# Substitutions in a nanobody designed against a DUF2493 protein

The target was a DUF2493 domain-containing protein from Hyphomicrobiales.

Target sequence: MTKALICGGRNVGRTDPRVAGSQAGLELRKASAERMFVSKKMDELHQAKNFTLIIAGNEGGAERLGAQWGAANKVVVQLFERKKSSRESVIQRNTRMLDEAAPELVIAFGGGESTQALLVEANRRGVAVLEFALPKD

Starting nanobody, numbered sequentially along the chain: EVQLVESGGGLVQTGDSLRLSCAASGSISDLNSMAWFRQAPGKQRELVARVKSSGDIYYADFAKVRFTISRDTAKQTVYLQMSSLRPEDTAVYYCAVQIWIDMYWGQGTQVTVSS

Computed backbone of the complex, before any changes:
């Protein structure tokens, strides 16, 4: 029974509308492979840990896929959007997720500097962290 | 079912060195990382250093210069070499290991640094 925070790249599972022709087909297959990869890993981890809560931001990519997976699998989803009234940064929102939802596991799919900062902070708090590289081509 | 046994703590004077060790036993597959944390009286537990199975190492700022984490994979043991100890290093030091998606913790070893 595990509360899991999902994070990662904002472009995971998404296509670039500026890509055309034969490259558009490759872009669609890449995005589909990424979505399938995320779904497969979430399924495997759920079977192992029986998730009771999915915690995620709602800014797209991996965060949205995690939330969608939770809804599709009837796991409670707690979303943490950045607070506009306080001009909350991504880093501040991520800290708030760790503080308020108290995840037992953080799962990352790709991602950049803000994702790495979240993983470092989770590690600093002694929260288990899993990082998945996205599939290539 | 992983057991962690810390050793090497004790009472020392400012400027002394200590080497902590933590032996992991039991079923260990999919080792992710081994780490040292510490908790001083009245304070929150804080990361000292972590070594990933890849070999990558992270140190907290206070530990970067004076402490060295290492491990012996054959013995499944992680070490913390502490040098130039100061009274503010006084704490219970905990071994922590992540195996796949689970965290395991030792019972802790006391380090006390007198002035």
């Amino acid at each position: 029974m595990t509360k899991a925070l999902i994070c990662g790249g904002r472009n995971v599972g998404r296509t670039d509308p500026r890509v055309a022709g034969s490259q558009a087909g490759l872009e669609l297959r890449k995005a589909s492979a990424e979505r399938m990869f995320v779904s497969k890993k979430m399924d495997e981890l759920h079977q192992a840990k029986n998730f009771t809560l999915i915690i995620a931001g709602n800014e797209g990519g991996a965060e949205r896929l995690g939330a969608q997976w939770g809804a599709a699998n009837k796991v409670v989803v707690q979303l943490f959007e950045r607070k506009k009234s306080s001009r909350e940064s991504v880093i501040q929102r991520n800290t708030r997720m760790l503080d308020e939802a108290a995840p037992e596991l953080v799962i990352a799919f790709g991602g950049g500097e803000s994702t790495q900062a979240l993983l470092v902070e989770a590690n600093r708090r002694g929260v288990a962290v899993l990082e998945f590289a996205l599939p290539k081509d | 079912e992983v057991q962690l046994v810390e050793s090497g703590g004790g009472l020392v004077q400012t400027g002394d060195s200590l080497r902590l060790s933590c032996a992991a036993s039991g079923s260990i597959s999919d080792l992710n990382s081994m780490a040292w944390f510490r908790q001083a009286p009245g304070k929150q537990r804080e990361l000292v250093a972590r070594v990933k199975s890849s070999g990558d190492i992270y140190y907290a700022d206070f530990a970067k210069v004076r402490f060295t984490i290492s491990r012996d994979t054959a013995k499944q043991t992680v070490y913390l070499q502490m040098s130039s100890l100061r009274p503010e290093d006084t704490a219970v030091y905990y071994c922590a290991v992540q195996i796949w998606i689970d965290m395991y913790w030792g019972q802790g070893t006391q380090v006390t640094v007198s002035s």

All structures and outcomes here were computed, so they are plausible predictions that have not been checked by measurement.

## Trp100→Glu

The Trp100→Glu mutant, altered in the nanobody's CDR3 loop, came out far behind the starting design in the prediction. Trp100 had rested against Leu45 and Ala48, two nonpolar residues on a target helix, and with glutamate there the model found no reliable placement for the nanobody. A carboxylate is costly to strip of water, and this greasy patch probably offered nothing in return. The starting design remained the incumbent.

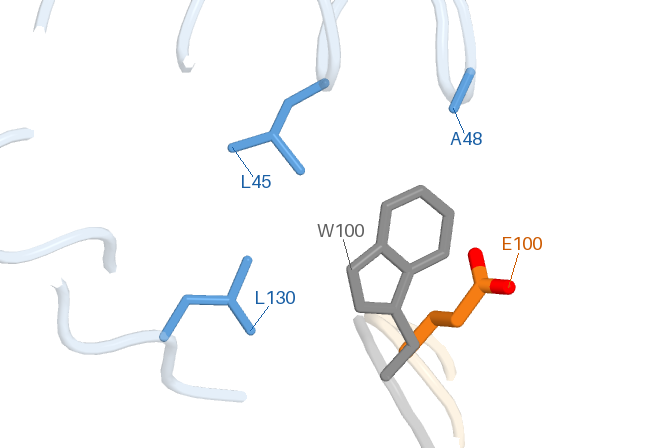
Trp100→Glu, with the old side chain in gray, the new one in orange, and target residues Leu45, Ala48 and Leu130 in blue. The close-ups each come from a single predicted structure, whose polar contacts are dashed; the text counts only contacts that most of the models share.

## Trp100→Ile

With Trp100→Ile, predicted affinity also fell steeply. Isoleucine kept the position hydrophobic, yet no dependable complex emerged. Hydrophobicity alone was apparently insufficient: a short, branched side chain may be unable to cover the target's Leu45 and Ala48 as a broad aromatic ring can.

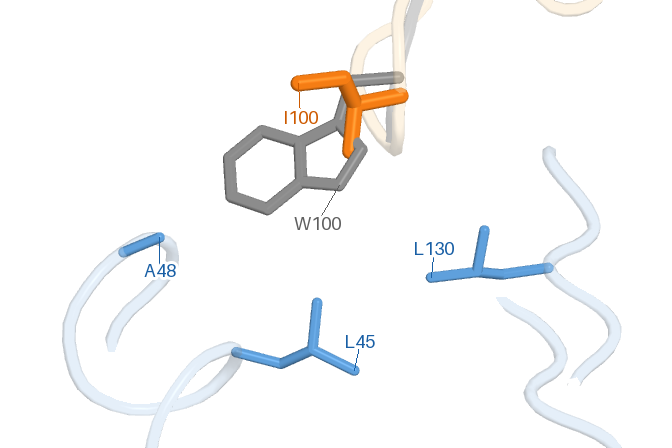
Trp100→Ile beside the target's Leu45, Ala48 and Leu130.

## Asp102→Ser

The CDR3 substitution Asp102→Ser underperformed the incumbent in silico. Asp102 had formed a salt bridge with Lys49 on the target helix, whereas the mutant's binding mode was uncertain. Serine can form hydrogen bonds but has no negative charge to pair with lysine, which likely accounted for the setback.

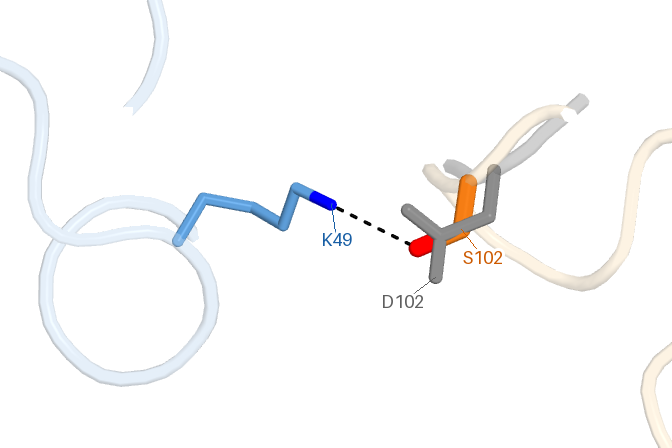
Asp102→Ser, shown with the target's Lys49.

## Ile101→Asp

Ile101→Asp, also in CDR3, made the nanobody much less likely to bind, by the model. Ile101 had nestled among the target's helical Leu45 and Lys49 and its strand residues Leu105 and Leu130. The mutant could not be placed with confidence. Even with a lysine nearby, burying a charge among leucines was probably too expensive.

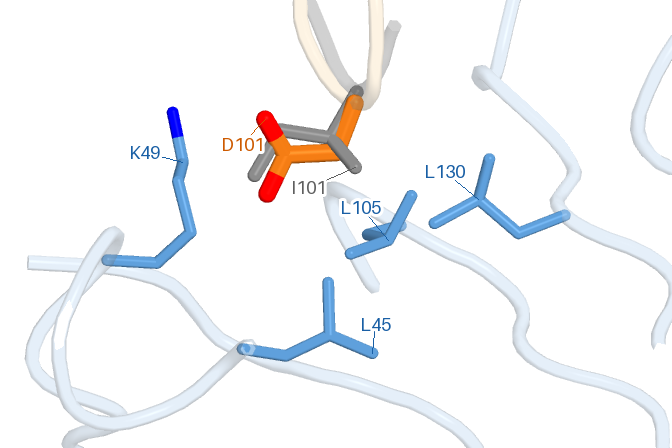
Ile101→Asp among target residues Leu45, Lys49, Leu105 and Leu130.

## Met103→Gln

The Met103→Gln mutant was predicted to bind far more weakly than the incumbent. In CDR3, Met103 had lain against Ala128 on a target strand, and glutamine left the interface unresolved. The two side chains have similar reach, so the likely problem was exchanging a nonpolar thioether for a polar amide beside alanine's methyl group.

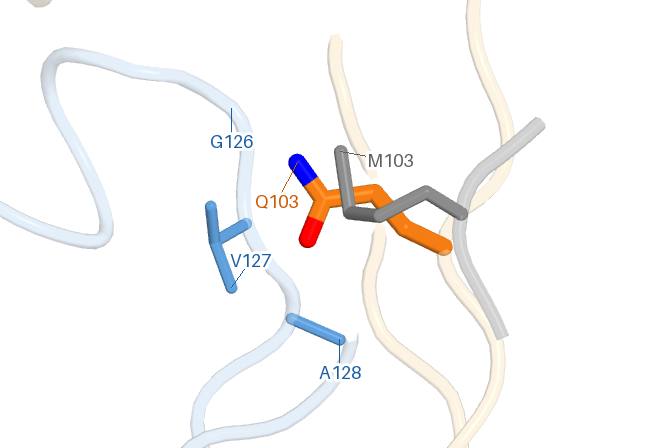
Met103→Gln alongside the target's Gly126, Val127 and Ala128.

## Asn32→Ser

In CDR1, Asn32→Ser produced a large fall in predicted affinity. Asn32 had only grazed the target's Val129, yet the serine mutant had no well-defined position on the target. So faint a contact did not explain so large an effect.

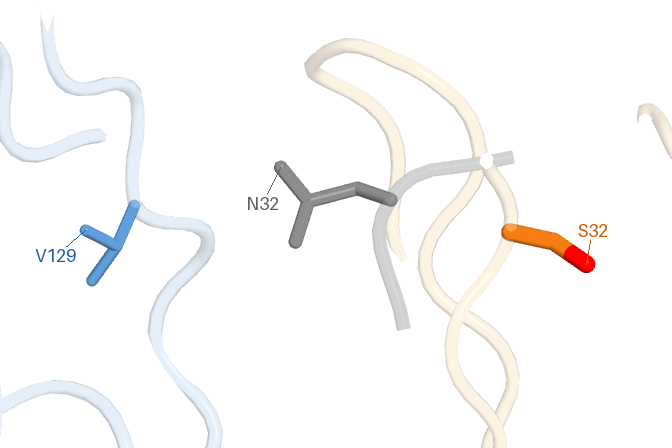
Asn32→Ser near Val129 of the target.

## Met103→Val

Back in CDR3, Met103→Val fell far behind in the prediction. Methionine's contact with the target's Ala128 gave way to a complex too uncertain to interpret. Valine is nonpolar but short and branched near the backbone. Taken with the glutamine mutant, this suggested that the position needed both reach and nonpolar character.

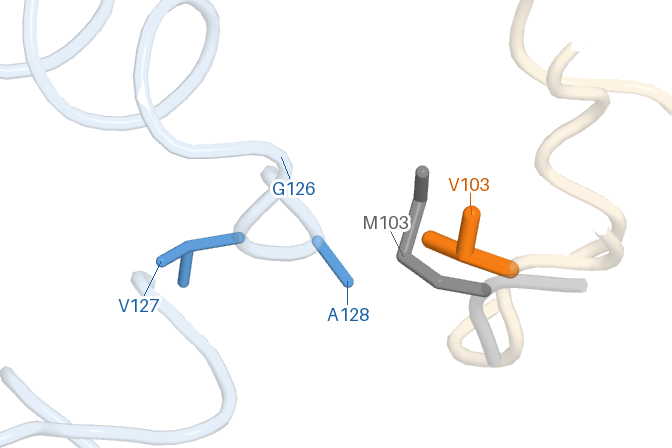
Met103→Val with target residues Gly126, Val127 and Ala128.

## Tyr58→Gln

The CDR2 substitution Tyr58→Gln outperformed the starting design in silico. Tyr58 had leaned on Val120 in a target helix, while glutamine made only glancing contact with Val120, Asn123 and Arg124. A flexible amide may have suited this partly polar surface better than a bulky ring, although such light contacts did not establish the reason. The mutant became the incumbent, and Gln58 was carried forward.

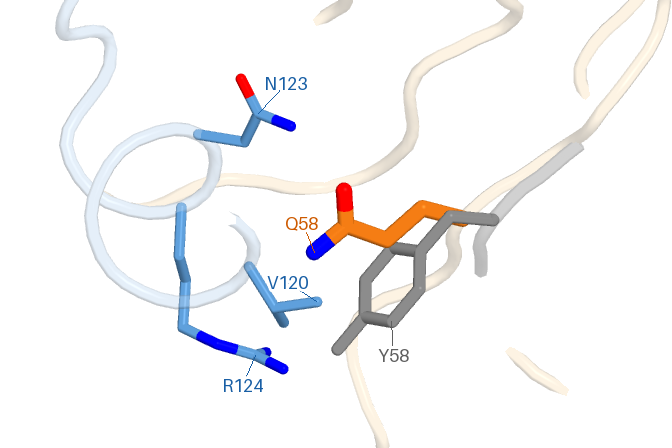
Tyr58→Gln beside the target's Val120, Asn123 and Arg124.

## Lys52→Gln

Lys52→Gln, also in CDR2, left predicted affinity essentially unchanged. Lys52 had formed a salt bridge with the target's Glu131 in the starting design, but in the incumbent it merely brushed the target's Asn123. Glutamine did the same, suggesting that the positive charge contributed little in this setting. Lys52 was retained.

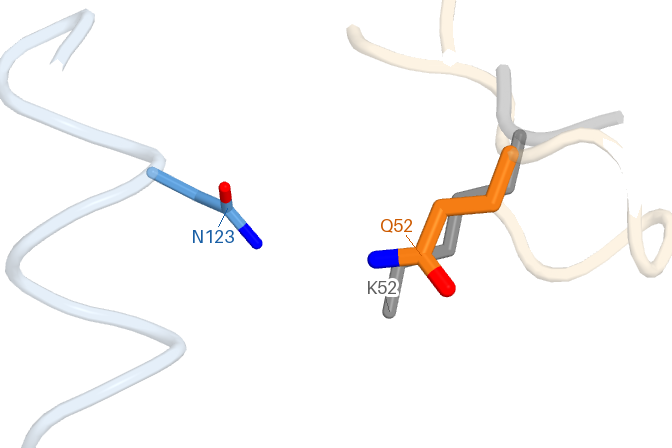
Lys52→Gln, shown with target residue Asn123.

## Lys52→Arg

The Lys52→Arg mutant was less likely to bind than the incumbent, by the model. Arginine preserved both the charge and the marginal contact with the target's Asn123, so the contacts gave no explanation for the decline. Its bulkier tip may have been harder to accommodate than that of lysine or glutamine.

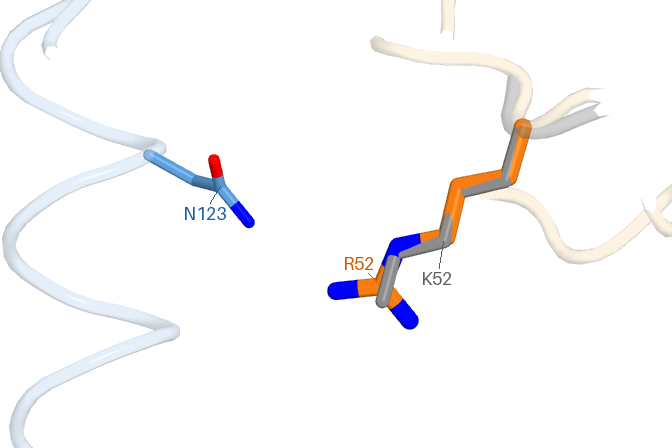
Lys52→Arg near the target's Asn123.

## Gln98→Phe

Predicted affinity dropped sharply with Gln98→Phe in CDR3. Gln98 had sat against the target's Ala128 and formed a hydrogen bond to the backbone of Val129, in the same strand. With phenylalanine, the model did not settle on a binding mode. The ring has no equivalent of the amide's hydrogen-bonding groups, and its bulk may also have crowded the strand.

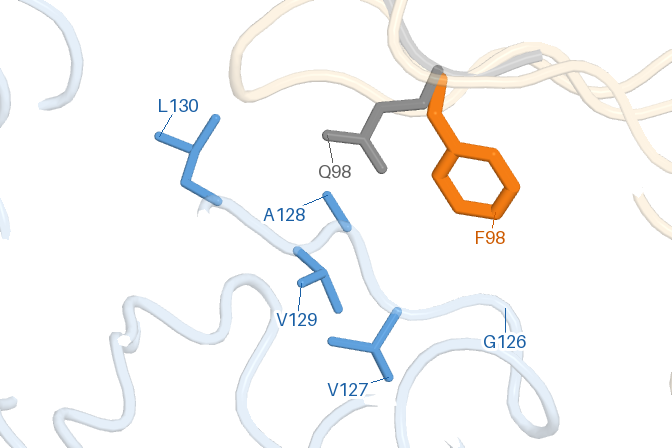
The Gln98→Phe mutant laid onto the earlier design's pose, with target residues Gly126 through Leu130.

## Ile101→Ala

The CDR3 mutant Ile101→Ala came out far ahead of the incumbent in the prediction. Isoleucine had contacted the target's Leu45, Lys49, Leu105 and Leu130, of which alanine kept only Lys49 and Leu105.

Touching more of the target was therefore a poor guide to fit. One interpretation is that isoleucine was too bulky for the site, while a methyl group let the loop seat comfortably and still supplied nonpolar contact. The new incumbent carried both Gln58 and Ala101.

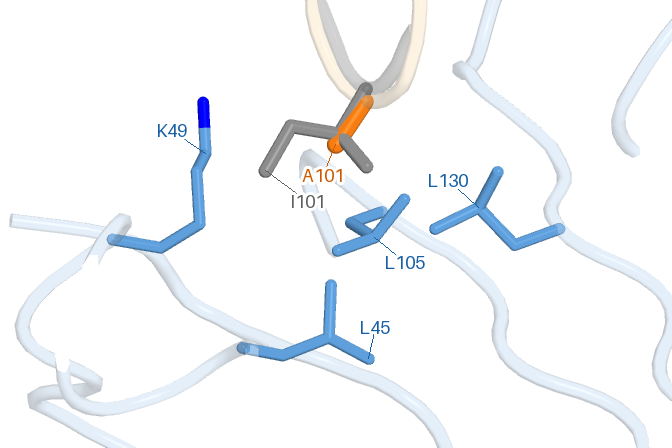
Ile101→Ala among the target's Leu45, Lys49, Leu105 and Leu130.

## Ala101→Asp

Ala101→Asp underperformed the new incumbent by a wide margin in silico. Aspartate kept alanine's contacts with the target's Lys49 and Leu105, reached Leu130, and even added a salt bridge to Lys49. Meanwhile, the nanobody's Trp100 lost its contacts with the target's Leu45 and Ala48 and lay against Phe132 instead.

The salt bridge apparently could not repay the cost of putting a charge beside leucines and disturbing the neighboring tryptophan. Aspartate had now fared poorly here with either tyrosine or glutamine at nanobody position 58.

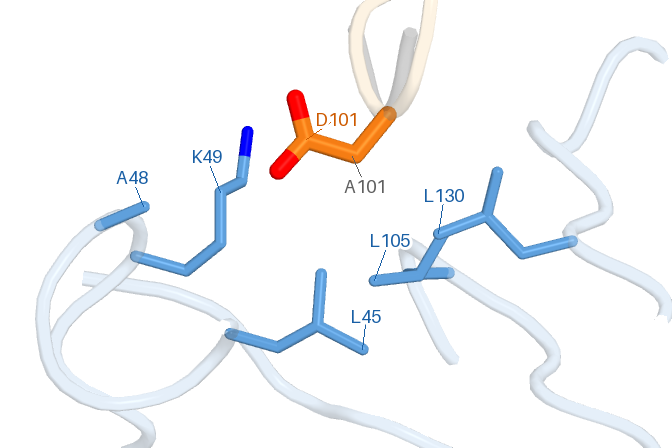
Ala101→Asp with target residues Leu45, Ala48, Lys49, Leu105 and Leu130.

## Ala101→Gly

The Ala101→Gly mutant was predicted to bind much more weakly. Glycine removed the methyl group from a residue that had met the target's Lys49 and Leu105, and no trustworthy arrangement of the two proteins resulted. Shrinking this position evidently had a limit, perhaps because glycine left a gap or made CDR3 too flexible.

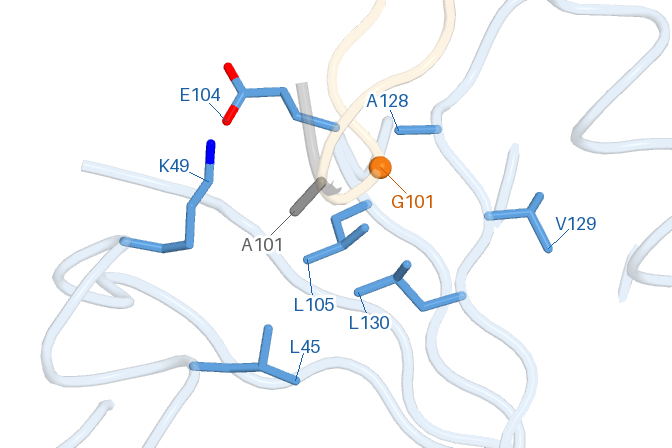
The Ala101→Gly mutant superimposed on the earlier design's pose, with target residues including Leu45, Lys49, Leu105 and Leu130.

## Ala101→Val

With Ala101→Val, the nanobody came out behind in the prediction, though less severely than with glycine or aspartate. Valine retained the contacts with the target's Lys49 and Leu105 and added Leu130. As with isoleucine, the extra contact brought no advantage over alanine, consistent with a tight site that disfavored branched side chains.

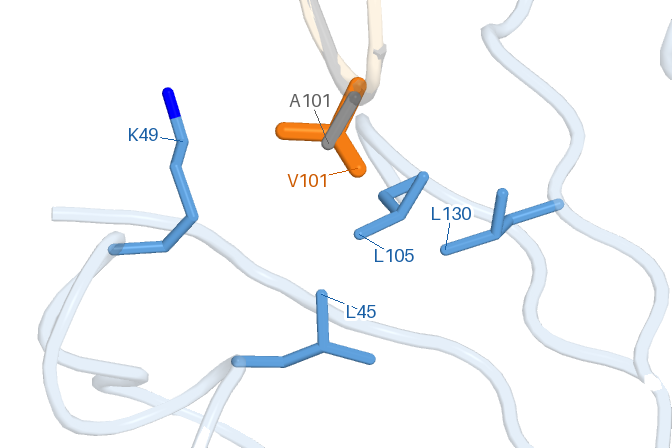
Ala101→Val beside the target's Leu45, Lys49, Leu105 and Leu130.

## Trp100→Tyr

The CDR3 substitution Trp100→Tyr ran about level with the incumbent in silico. Tryptophan had covered the target's Leu45 and Ala48, while tyrosine lay on Leu45 and Leu130. Set against the glutamate and isoleucine mutants, this suggested that a broad aromatic face mattered most, although those two had been made in the starting design. The incumbent kept Trp100.

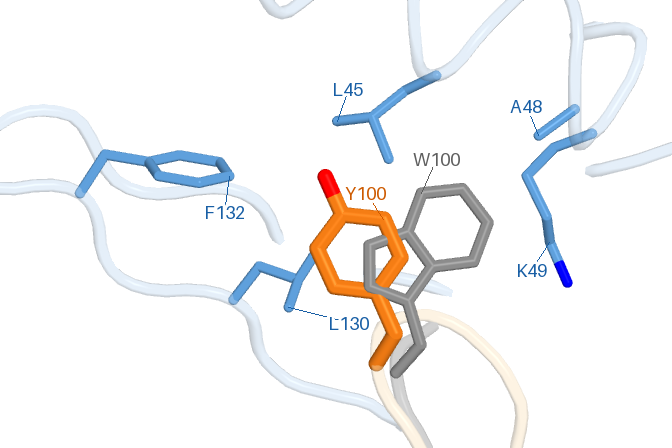
Trp100→Tyr with the target's Leu45, Ala48, Lys49, Leu130 and Phe132.

## The resulting nanobody

The best design overall combined Tyr58→Gln and Ile101→Ala. It was predicted to bind far more tightly than the starting nanobody, and its interface was modelled with confidence.

Final sequence: EVQLVESGGGLVQTGDSLRLSCAASGSISDLNSMAWFRQAPGKQRELVARVKSSGDIQYADFAKVRFTISRDTAKQTVYLQMSSLRPEDTAVYYCAVQIWADMYWGQGTQVTVSS

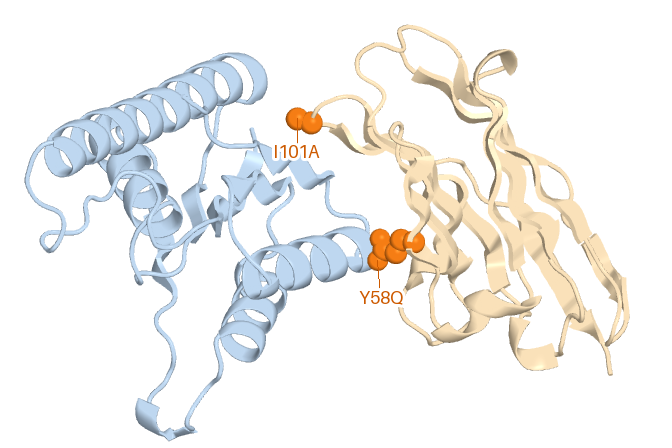
The whole final complex, with the target in pale blue, the nanobody in pale orange, and the side chains from Tyr58→Gln and Ile101→Ala as orange spheres.

## What this target wants from a binder

The predictions favored an interface built around the nanobody's CDR3. They preferred an aromatic ring at position 100, tryptophan or tyrosine, over the target's Leu45, and a small nonpolar alanine at 101 against the target's Lys49 and Leu105. They also favored a negative charge at 102 to pair with that lysine, a long nonpolar side chain at 103 on the target's Ala128, and a glutamine at 98 able to hydrogen-bond to the backbone of the target's Val129.

Outside CDR3, the nanobody's framework residues Phe37, Leu47 and Trp105, together with Arg50 in CDR2, covered the target from Asn123 to Gly126, but none was varied. The model preferred glutamine to tyrosine at nanobody position 58, asparagine to serine at 32, and lysine or glutamine to arginine at 52.

By these predictions, the things to avoid were glutamate or isoleucine at 100; aspartate, glycine or branched bulk at 101; loss of the charge at 102; a polar or short side chain at 103; and phenylalanine at 98. Across the CDR3 site, a side chain of suitable size and polarity appeared to count for more than an extra contact.